Scientist: This site on the DUF4176 domain-containing protein from Pseudoscardovia radai mixes greasy side chains with polar groups across helices, strands and loops. An antibody has to cover the former without leaving the latter buried and unpaired.

The target sequence is: MSSDEQIILPLGSIVHVKGGTEEQRLMIVARGSLTEVDGTTGYFDYAAVSCPEGLVDASQMLFFNREDVKDVVFVGFRDAREQFFAEHYDQVVSATPYPKLHVTREDSHE

The starting antibody Fv is: VH: QVQLVQSGAEVKKPGASVKVSCKASGYTLLLYSTSWVRQAPGQGLEWMGVIFLNGKTKYAQKLQGRVTMTTDTSTSTAYMELRSLRSDDTAVYYCARGWFFAFDVWGQGTTVTVSS VL: DIQMTQSPSSLSASVGDRVTITCRASEDISIVLSWYQQKPGKAPKLLIYAAEVLQTGVPSRFSGSGSGTDFTLTISSLQPEDFATYYCQQARSPTTFGQGTKLEIK

Modelled complex:
Amino acid sequence: MSSDEQIILPLGSIVHVKGGTEEQRLMIVARGSLTEVDGTTGYFDYAAVSCPEGLVDASQMLFFNREDVKDVVFVGFRDAREQFFAEHYDQVVSATPYPKLHVTREDSHE
Amino acid sequence: QVQLVQSGAEVKKPGASVKVSCKASGYTLLLYSTSWVRQAPGQGLEWMGVIFLNGKTKYAQKLQGRVTMTTDTSTSTAYMELRSLRSDDTAVYYCARGWFFAFDVWGQGTTVTVSS
Amino acid sequence: DIQMTQSPSSLSASVGDRVTITCRASEDISIVLSWYQQKPGKAPKLLIYAAEVLQTGVPSRFSGSGSGTDFTLTISSLQPEDFATYYCQQARSPTTFGQGTKLEIK
């Protein structure tokens, strides 16, 4: 129930994701948003855009979770308001009736 | 200065359709869901439906088949169309930005009056 | 659908009073509950999300509490600008609002 793993990263953080290349740098631009995938309403921890391309259109946004992060290239800005959000994020998402959506990767057996 | 600015008041006859626009400024519609909420005169708030980040929609059951919600990202504008209008559709119609299971930014409202 | 019932329907109070408004859900919604303020002729304004978290820019005299089915909005020292109608909202699908509580001066 409790997670002592990753704290939700600030907006503007740049990451590599598992199954991606070193050249694919993703900037986090949204967190914990409700969406619908395959008829299921749920959430992802992160929505991100490619660096340096940015947000060109919705089809180029990538959705993934904290467990999908390979490593952190840059940690975004943290002030008191961001810290407060991060501290409450787990409480809210763990209590919501909406399921956490998950990324499916073909190379998960490697 | 994040805001939502809606189109002006409409007067319609029963059986007609209305399409209300909701222009976002200070943010991109691609990063947030947009809901529509209406309020009949002297009444409370009634959720109508939502358009999600990925363009999928979910509508209140009582409105299914009569409502369509869309976005135009090139103009940063969300739209709600309600067809086959009845007198009990007379209300103020709001668009609202969805954030973290709440509605954190609201449009100013669009009054739609349906009368013969 | 989850029914949200607010109490009281209306309330008269004086500037400086402590005011409490309650909201009850017909089934467990955990802490996924928001509060809104609406003044006549204006759109609703988000006050509190996740039952107790104050939205940015909302005065600290507002507070929220509760989990499960019973929730409370408290205004610790009423100000002239706080006279409005207050709504609770649950975020499970489909989203529903309480019927509102009108807070009047005097």

Colleague: The structures and binding effects are all computed, not measured. Numbering runs sequentially along each chain, with no antibody scheme.

Scientist: What does heavy-chain L31→I/F100→Y do?

Colleague: Predicted affinity falls. In the starting design, heavy-chain L31 touches target V29 and L55, while F100 sits among target F85, Y89, V92 and V93. A hydroxyl may suit those hydrophobic surroundings poorly, but the mutant has no reliable modelled placement, and neither substitution is isolated.

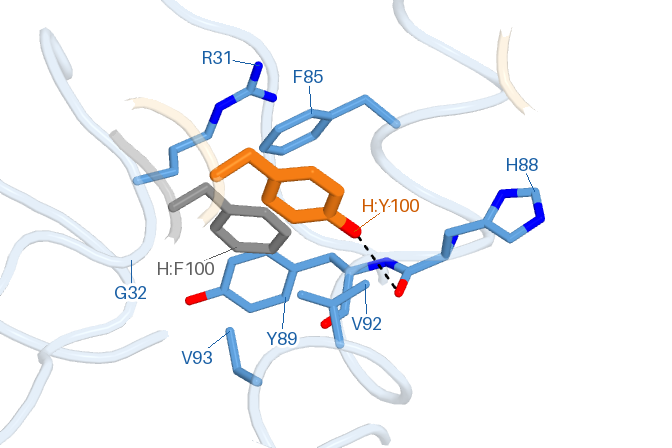
Heavy-chain F100→Y near target F85, Y89, V92 and V93, with the old side chain gray, the new one orange and target residues blue. Only one of the repeated predictions is pictured each time, with dashes for its possible hydrogen bonds; a bond that most other predictions lack is treated as absent in the text.

Scientist: And heavy-chain L30→F with light-chain V53→S/T56→E?

Colleague: That scores below the start. Originally, heavy-chain L30 meets target L55, D57 and A58, light-chain V53 rests on target F84 and H88, and light-chain T56 grazes target R81. Serine could give up useful nonpolar contact with the two rings, though the mutant's position is too uncertain to tell.

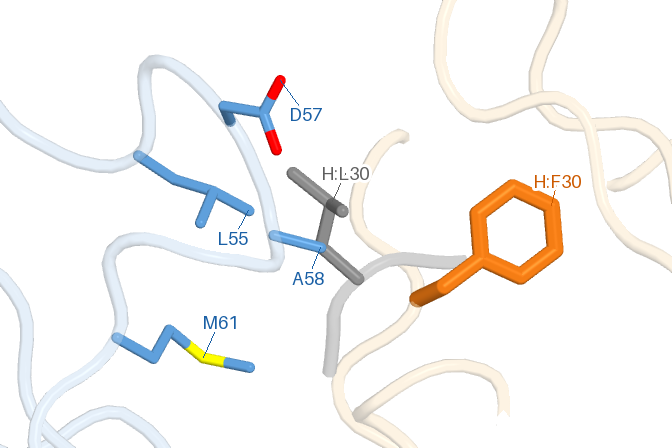
Heavy-chain L30→F near target L55, D57, A58 and M61.

Scientist: How about heavy-chain S33→N with light-chain V53→I/R92→Y?

Colleague: Predicted affinity rises sharply, making this the best design so far. Heavy-chain N33 hydrogen-bonds to the backbone of target L34, where serine has no steady contact. Light-chain I53 keeps target F84 and H88, and Y92 covers target T96 as well as the P97 that arginine touches. The new bond and added nonpolar surface may together outweigh the loss of backbone hydrogen bonds from light-chain A91 and S93 to target Y98.

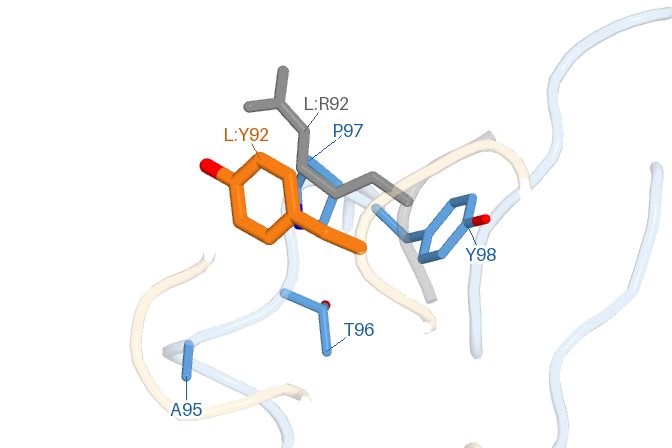
Light-chain R92→Y near target T96, P97 and Y98.

Scientist: Building on that, what about heavy-chain F52→Y with light-chain I31→E?

Colleague: The pair is expected to hurt. Heavy-chain Y52 still lies along target L34, T35 and E36 but loses T41. Light-chain E31 only brushes target Q91 and A95, where isoleucine fits closely. Trading that fit for a charge may cost more than new hydrogen bonds elsewhere return.

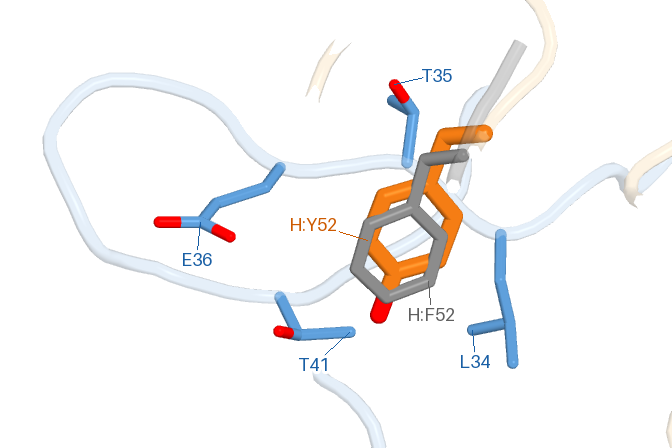
Heavy-chain F52→Y near target L34, T35, E36 and T41.

Scientist: What happens with heavy-chain F100→W and light-chain Y92→F?

Colleague: This mutant comes out behind in the prediction. Heavy-chain W100 gains target H88 but loses V93, suggesting that the larger ring sits differently against the helical surface. Light-chain F92 keeps target P97 and loses T96. Backbone hydrogen bonds form from light-chain positions 91 to 93 to target Y98, apparently without compensating.

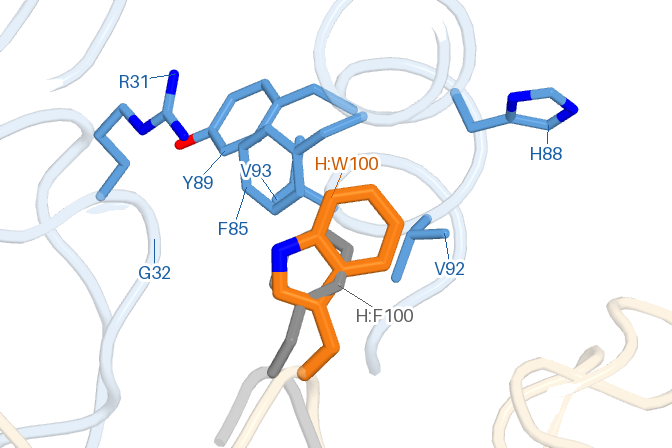
Heavy-chain F100→W near target F85, H88, Y89, V92 and V93.

Scientist: And heavy-chain L53→W with light-chain A50→T?

Colleague: Together they are expected to reduce affinity. Heavy-chain W53 keeps target F63 but exchanges S33 for T35, while light-chain position 50 touches target V92 either way. The bulky indole may fit less well than leucine, though the contacts show no clear cause.

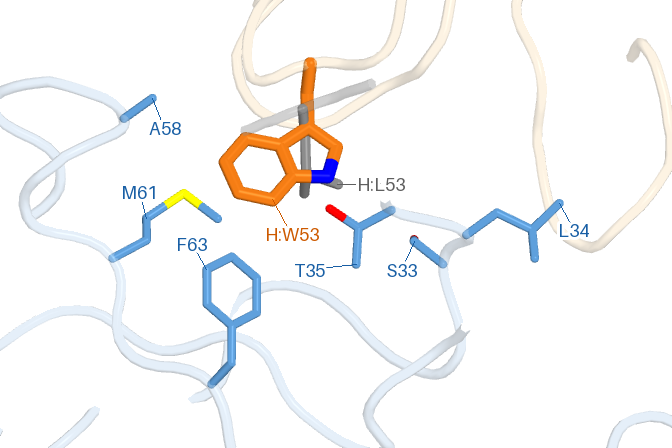
Heavy-chain L53→W near target S33, T35 and F63.

Scientist: What of heavy-chain L30→A with light-chain V32→L?

Colleague: It comes out far ahead in the prediction, and both substitutions carry forward. Heavy-chain A30 gives up leucine's close contacts, merely skimming target L55, A58 and M61, while heavy-chain L53 gains target M61. Light-chain L32 meets target A95 and T96, as valine does. Less bulk at heavy-chain 30 might let neighbouring loops settle, but the contacts hardly explain so large a gain.

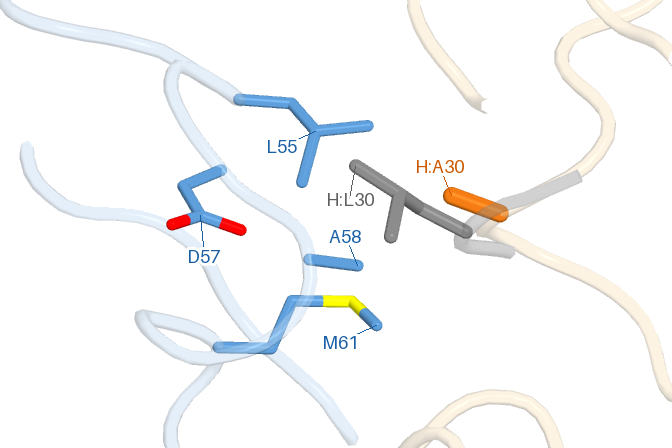
Heavy-chain L30→A near target L55, D57, A58 and M61.

Scientist: How does heavy-chain F52→I with light-chain L32→Y fare?

Colleague: Predicted affinity falls steeply, and no dependable arrangement of the complex emerges. The mutant removes the flat heavy-chain ring lying on target L34, T35 and E36, and adds a large light-chain ring where leucine meets target A95 and T96. Lost coverage or crowding could be responsible.

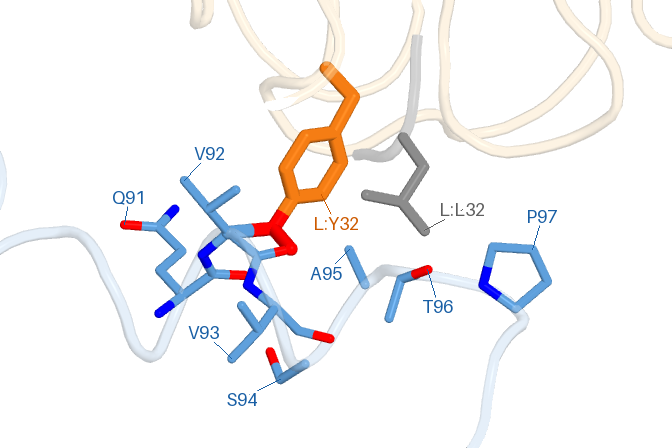
Light-chain L32→Y near target V92, A95, T96 and P97.

Scientist: And heavy-chain T57→S with light-chain Y92→L?

Colleague: That scores below the best design so far. Heavy-chain position 57 scarcely reaches target E36 with either side chain. Light-chain L92 keeps target P97 and adds Y98, but light-chain L32 loses target A95. With hydrogen bonds also gained elsewhere, the contacts leave the decline unexplained.

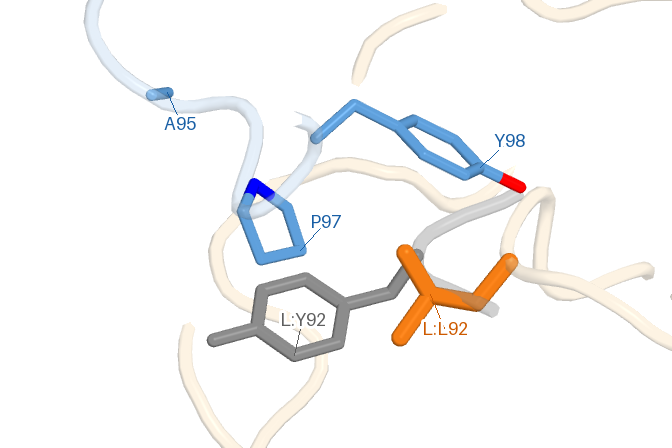
Light-chain Y92→L near target A95, P97 and Y98.

Scientist: What about heavy-chain L53→H/W99→Y?

Colleague: It is expected to reduce affinity greatly. Heavy-chain L53 touches target S33, M61 and F63; histidine keeps the latter two and hydrogen-bonds to target T35. Heavy-chain Y99 only grazes target R31 and F85, whereas tryptophan rests against F85. Weaker aromatic contact, or a polar ring beside greasy residues, may outweigh the new bond.

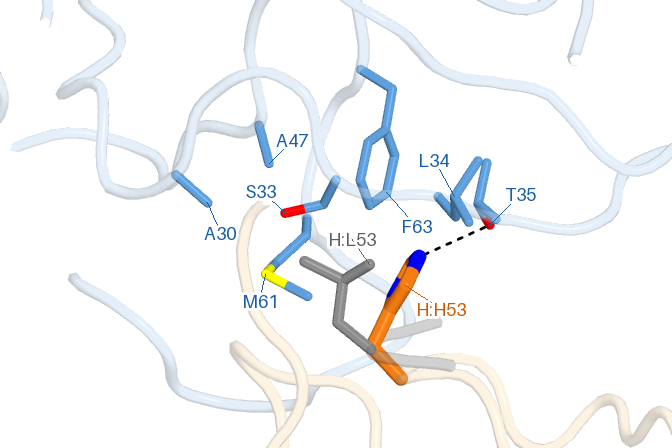
Heavy-chain L53→H near target S33, T35, M61 and F63.

Scientist: What comes of heavy-chain L31→F with light-chain S93→G?

Colleague: This is expected to enhance affinity, and it becomes the best design so far. Heavy-chain L31 touches only target V29 at this stage, while phenylalanine reaches V29, V49, L55 and M61. Light-chain position 93 remains barely in reach of target Y98. Filling the hydrophobic patch is the likelier explanation, although the substitutions come together.

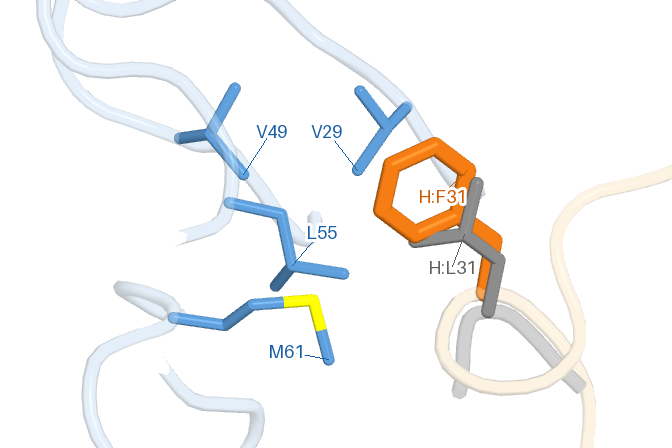
Heavy-chain L31→F near target V29, V49, L55 and M61.

Scientist: And heavy-chain F52→W with light-chain L32→Y?

Colleague: It scores far below the best design so far. The mutant cannot be placed with confidence, so the fate of the old contacts, with target L34 to E36 and with A95 and T96, is unknown. Both mutants containing light-chain Y32 behave this way, which suggests crowding, but both also replace heavy-chain F52.

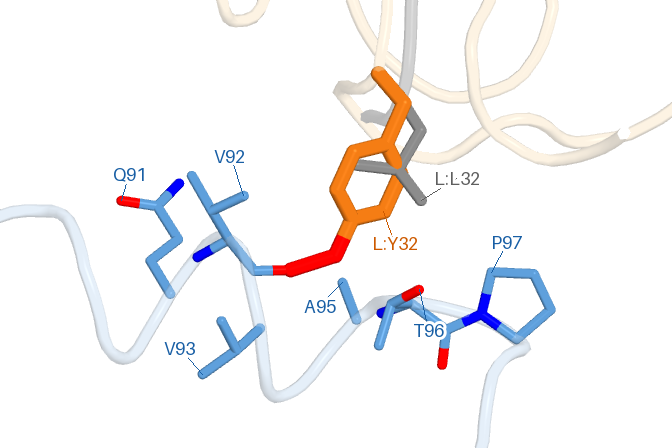
Light-chain L32→Y near target Q91, V92, A95 and T96.

Scientist: What if heavy-chain A30→L and light-chain I53→V restore those starting residues?

Colleague: Predicted affinity falls. Heavy-chain L30 adds target A58 to alanine's contact with L55, while light-chain V53 keeps target F84 but loses H88. Isoleucine's extra carbon may help span both rings, and leucine's added contact need not be an advantage.

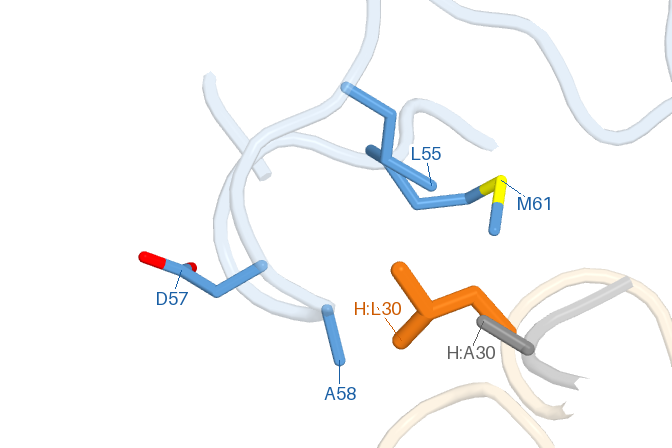
Heavy-chain A30→L near target L55, D57, A58 and M61.

Scientist: How about heavy-chain F31→Y with light-chain Y92→S?

Colleague: The prediction is essentially level, so neither is kept. Heavy-chain Y31 covers the same target V29, V49, L55 and M61 as phenylalanine. Light-chain S92 only skims target P97 and Y98, giving up tyrosine's close fit on P97. Both substitutions may be tolerated, or their effects may cancel.

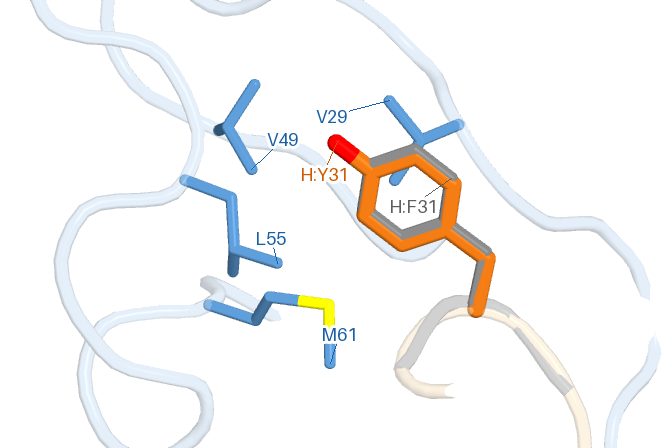
Heavy-chain F31→Y near target V29, V49, L55 and M61.

Scientist: And light-chain I31→Q/A91→I/G93→Y?

Colleague: The combination comes out behind in the prediction. Light-chain I91 and Y93 form backbone hydrogen bonds to target Y98, which their predecessors hardly touch, and the new ring lies against target L34, T41 and Y98. However, light-chain Q31 loosens isoleucine's contact with target Q91 and A95. Glutamate does the same, suggesting that this position prefers a nonpolar side chain.

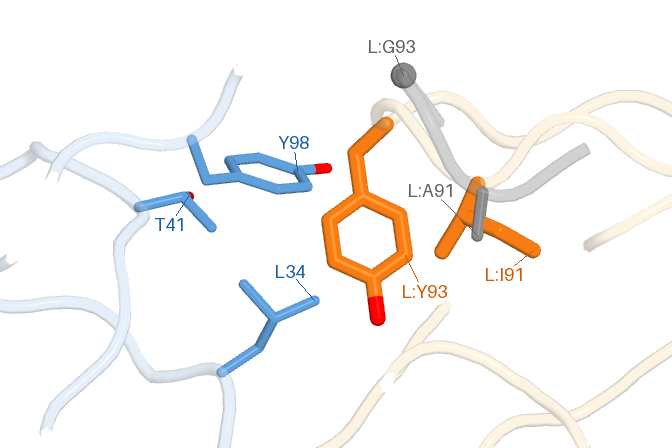
Light-chain A91→I/G93→Y near target L34, T41 and Y98.

Scientist: What does heavy-chain L53→P with light-chain L32→Q do?

Colleague: It is expected to hurt badly. Heavy-chain P53 loses leucine's hold on target S33, M61 and F63, and neighbouring heavy-chain N54 also loses F63. Light-chain Q32 keeps target A95 and T96 and adds a hydrogen bond to the backbone of target V92. Proline's short reach and constrained backbone seem the likelier cause.

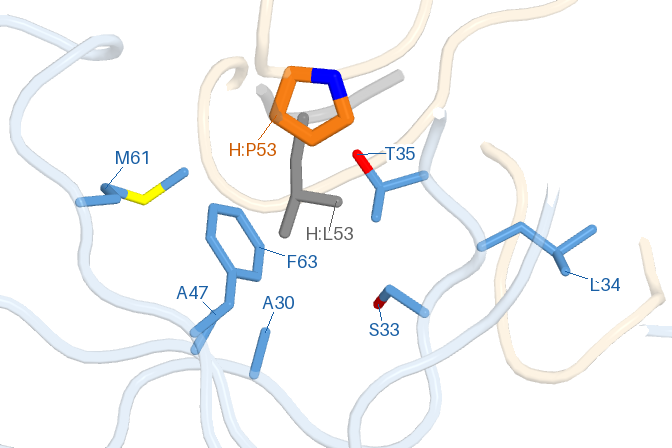
Heavy-chain L53→P near target S33, L34, M61 and F63.

Scientist: Which design is best overall?

Colleague: The one carrying heavy-chain L30→A/L31→F/S33→N and light-chain V32→L/V53→I/R92→Y/S93→G. It comes out far ahead of the start in the prediction, with a confidently modelled interface.

Its sequence is: VH: QVQLVQSGAEVKKPGASVKVSCKASGYTLAFYNTSWVRQAPGQGLEWMGVIFLNGKTKYAQKLQGRVTMTTDTSTSTAYMELRSLRSDDTAVYYCARGWFFAFDVWGQGTTVTVSS VL: DIQMTQSPSSLSASVGDRVTITCRASEDISILLSWYQQKPGKAPKLLIYAAEILQTGVPSRFSGSGSGTDFTLTISSLQPEDFATYYCQQAYGPTTFGQGTKLEIK

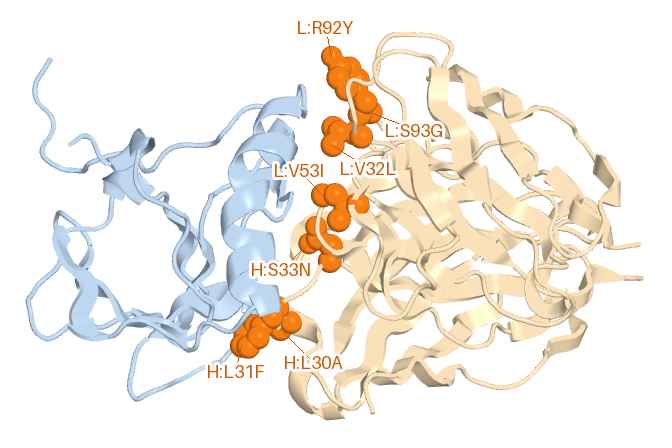
The whole final complex, with the target pale blue, the binder pale orange and side chains that differ from the start as orange spheres.

Scientist: So what does this target want from a binder?

Colleague: The predictions favor fitted hydrophobic contacts with a few hydrogen bonds, though every preference is inferred from combined substitutions.

On the heavy chain, they favor small A30 beside an aromatic residue at 31, which covers target V29, V49, L55 and M61. F52 lies along target L34 to E36, N33 and N54 hydrogen-bond to that stretch, and L53 reaches target M61 and F63. The rings of W99, F100 and F101 cover the helical surface around target F85, Y89 and V92.

On the light chain, they favor aliphatic side chains: I31 and L32 around target A95, and I53 across target F84 and H88. Y92 rests on target P97, although the need for that ring is less certain.

They disfavor mutants with larger rings at heavy-chain 52 or 100, tryptophan, histidine or proline at heavy-chain 53, polar residues at light-chain 31, or tyrosine at light-chain 32. They also generally favor preserving these close nonpolar contacts over trading them for extra hydrogen bonds.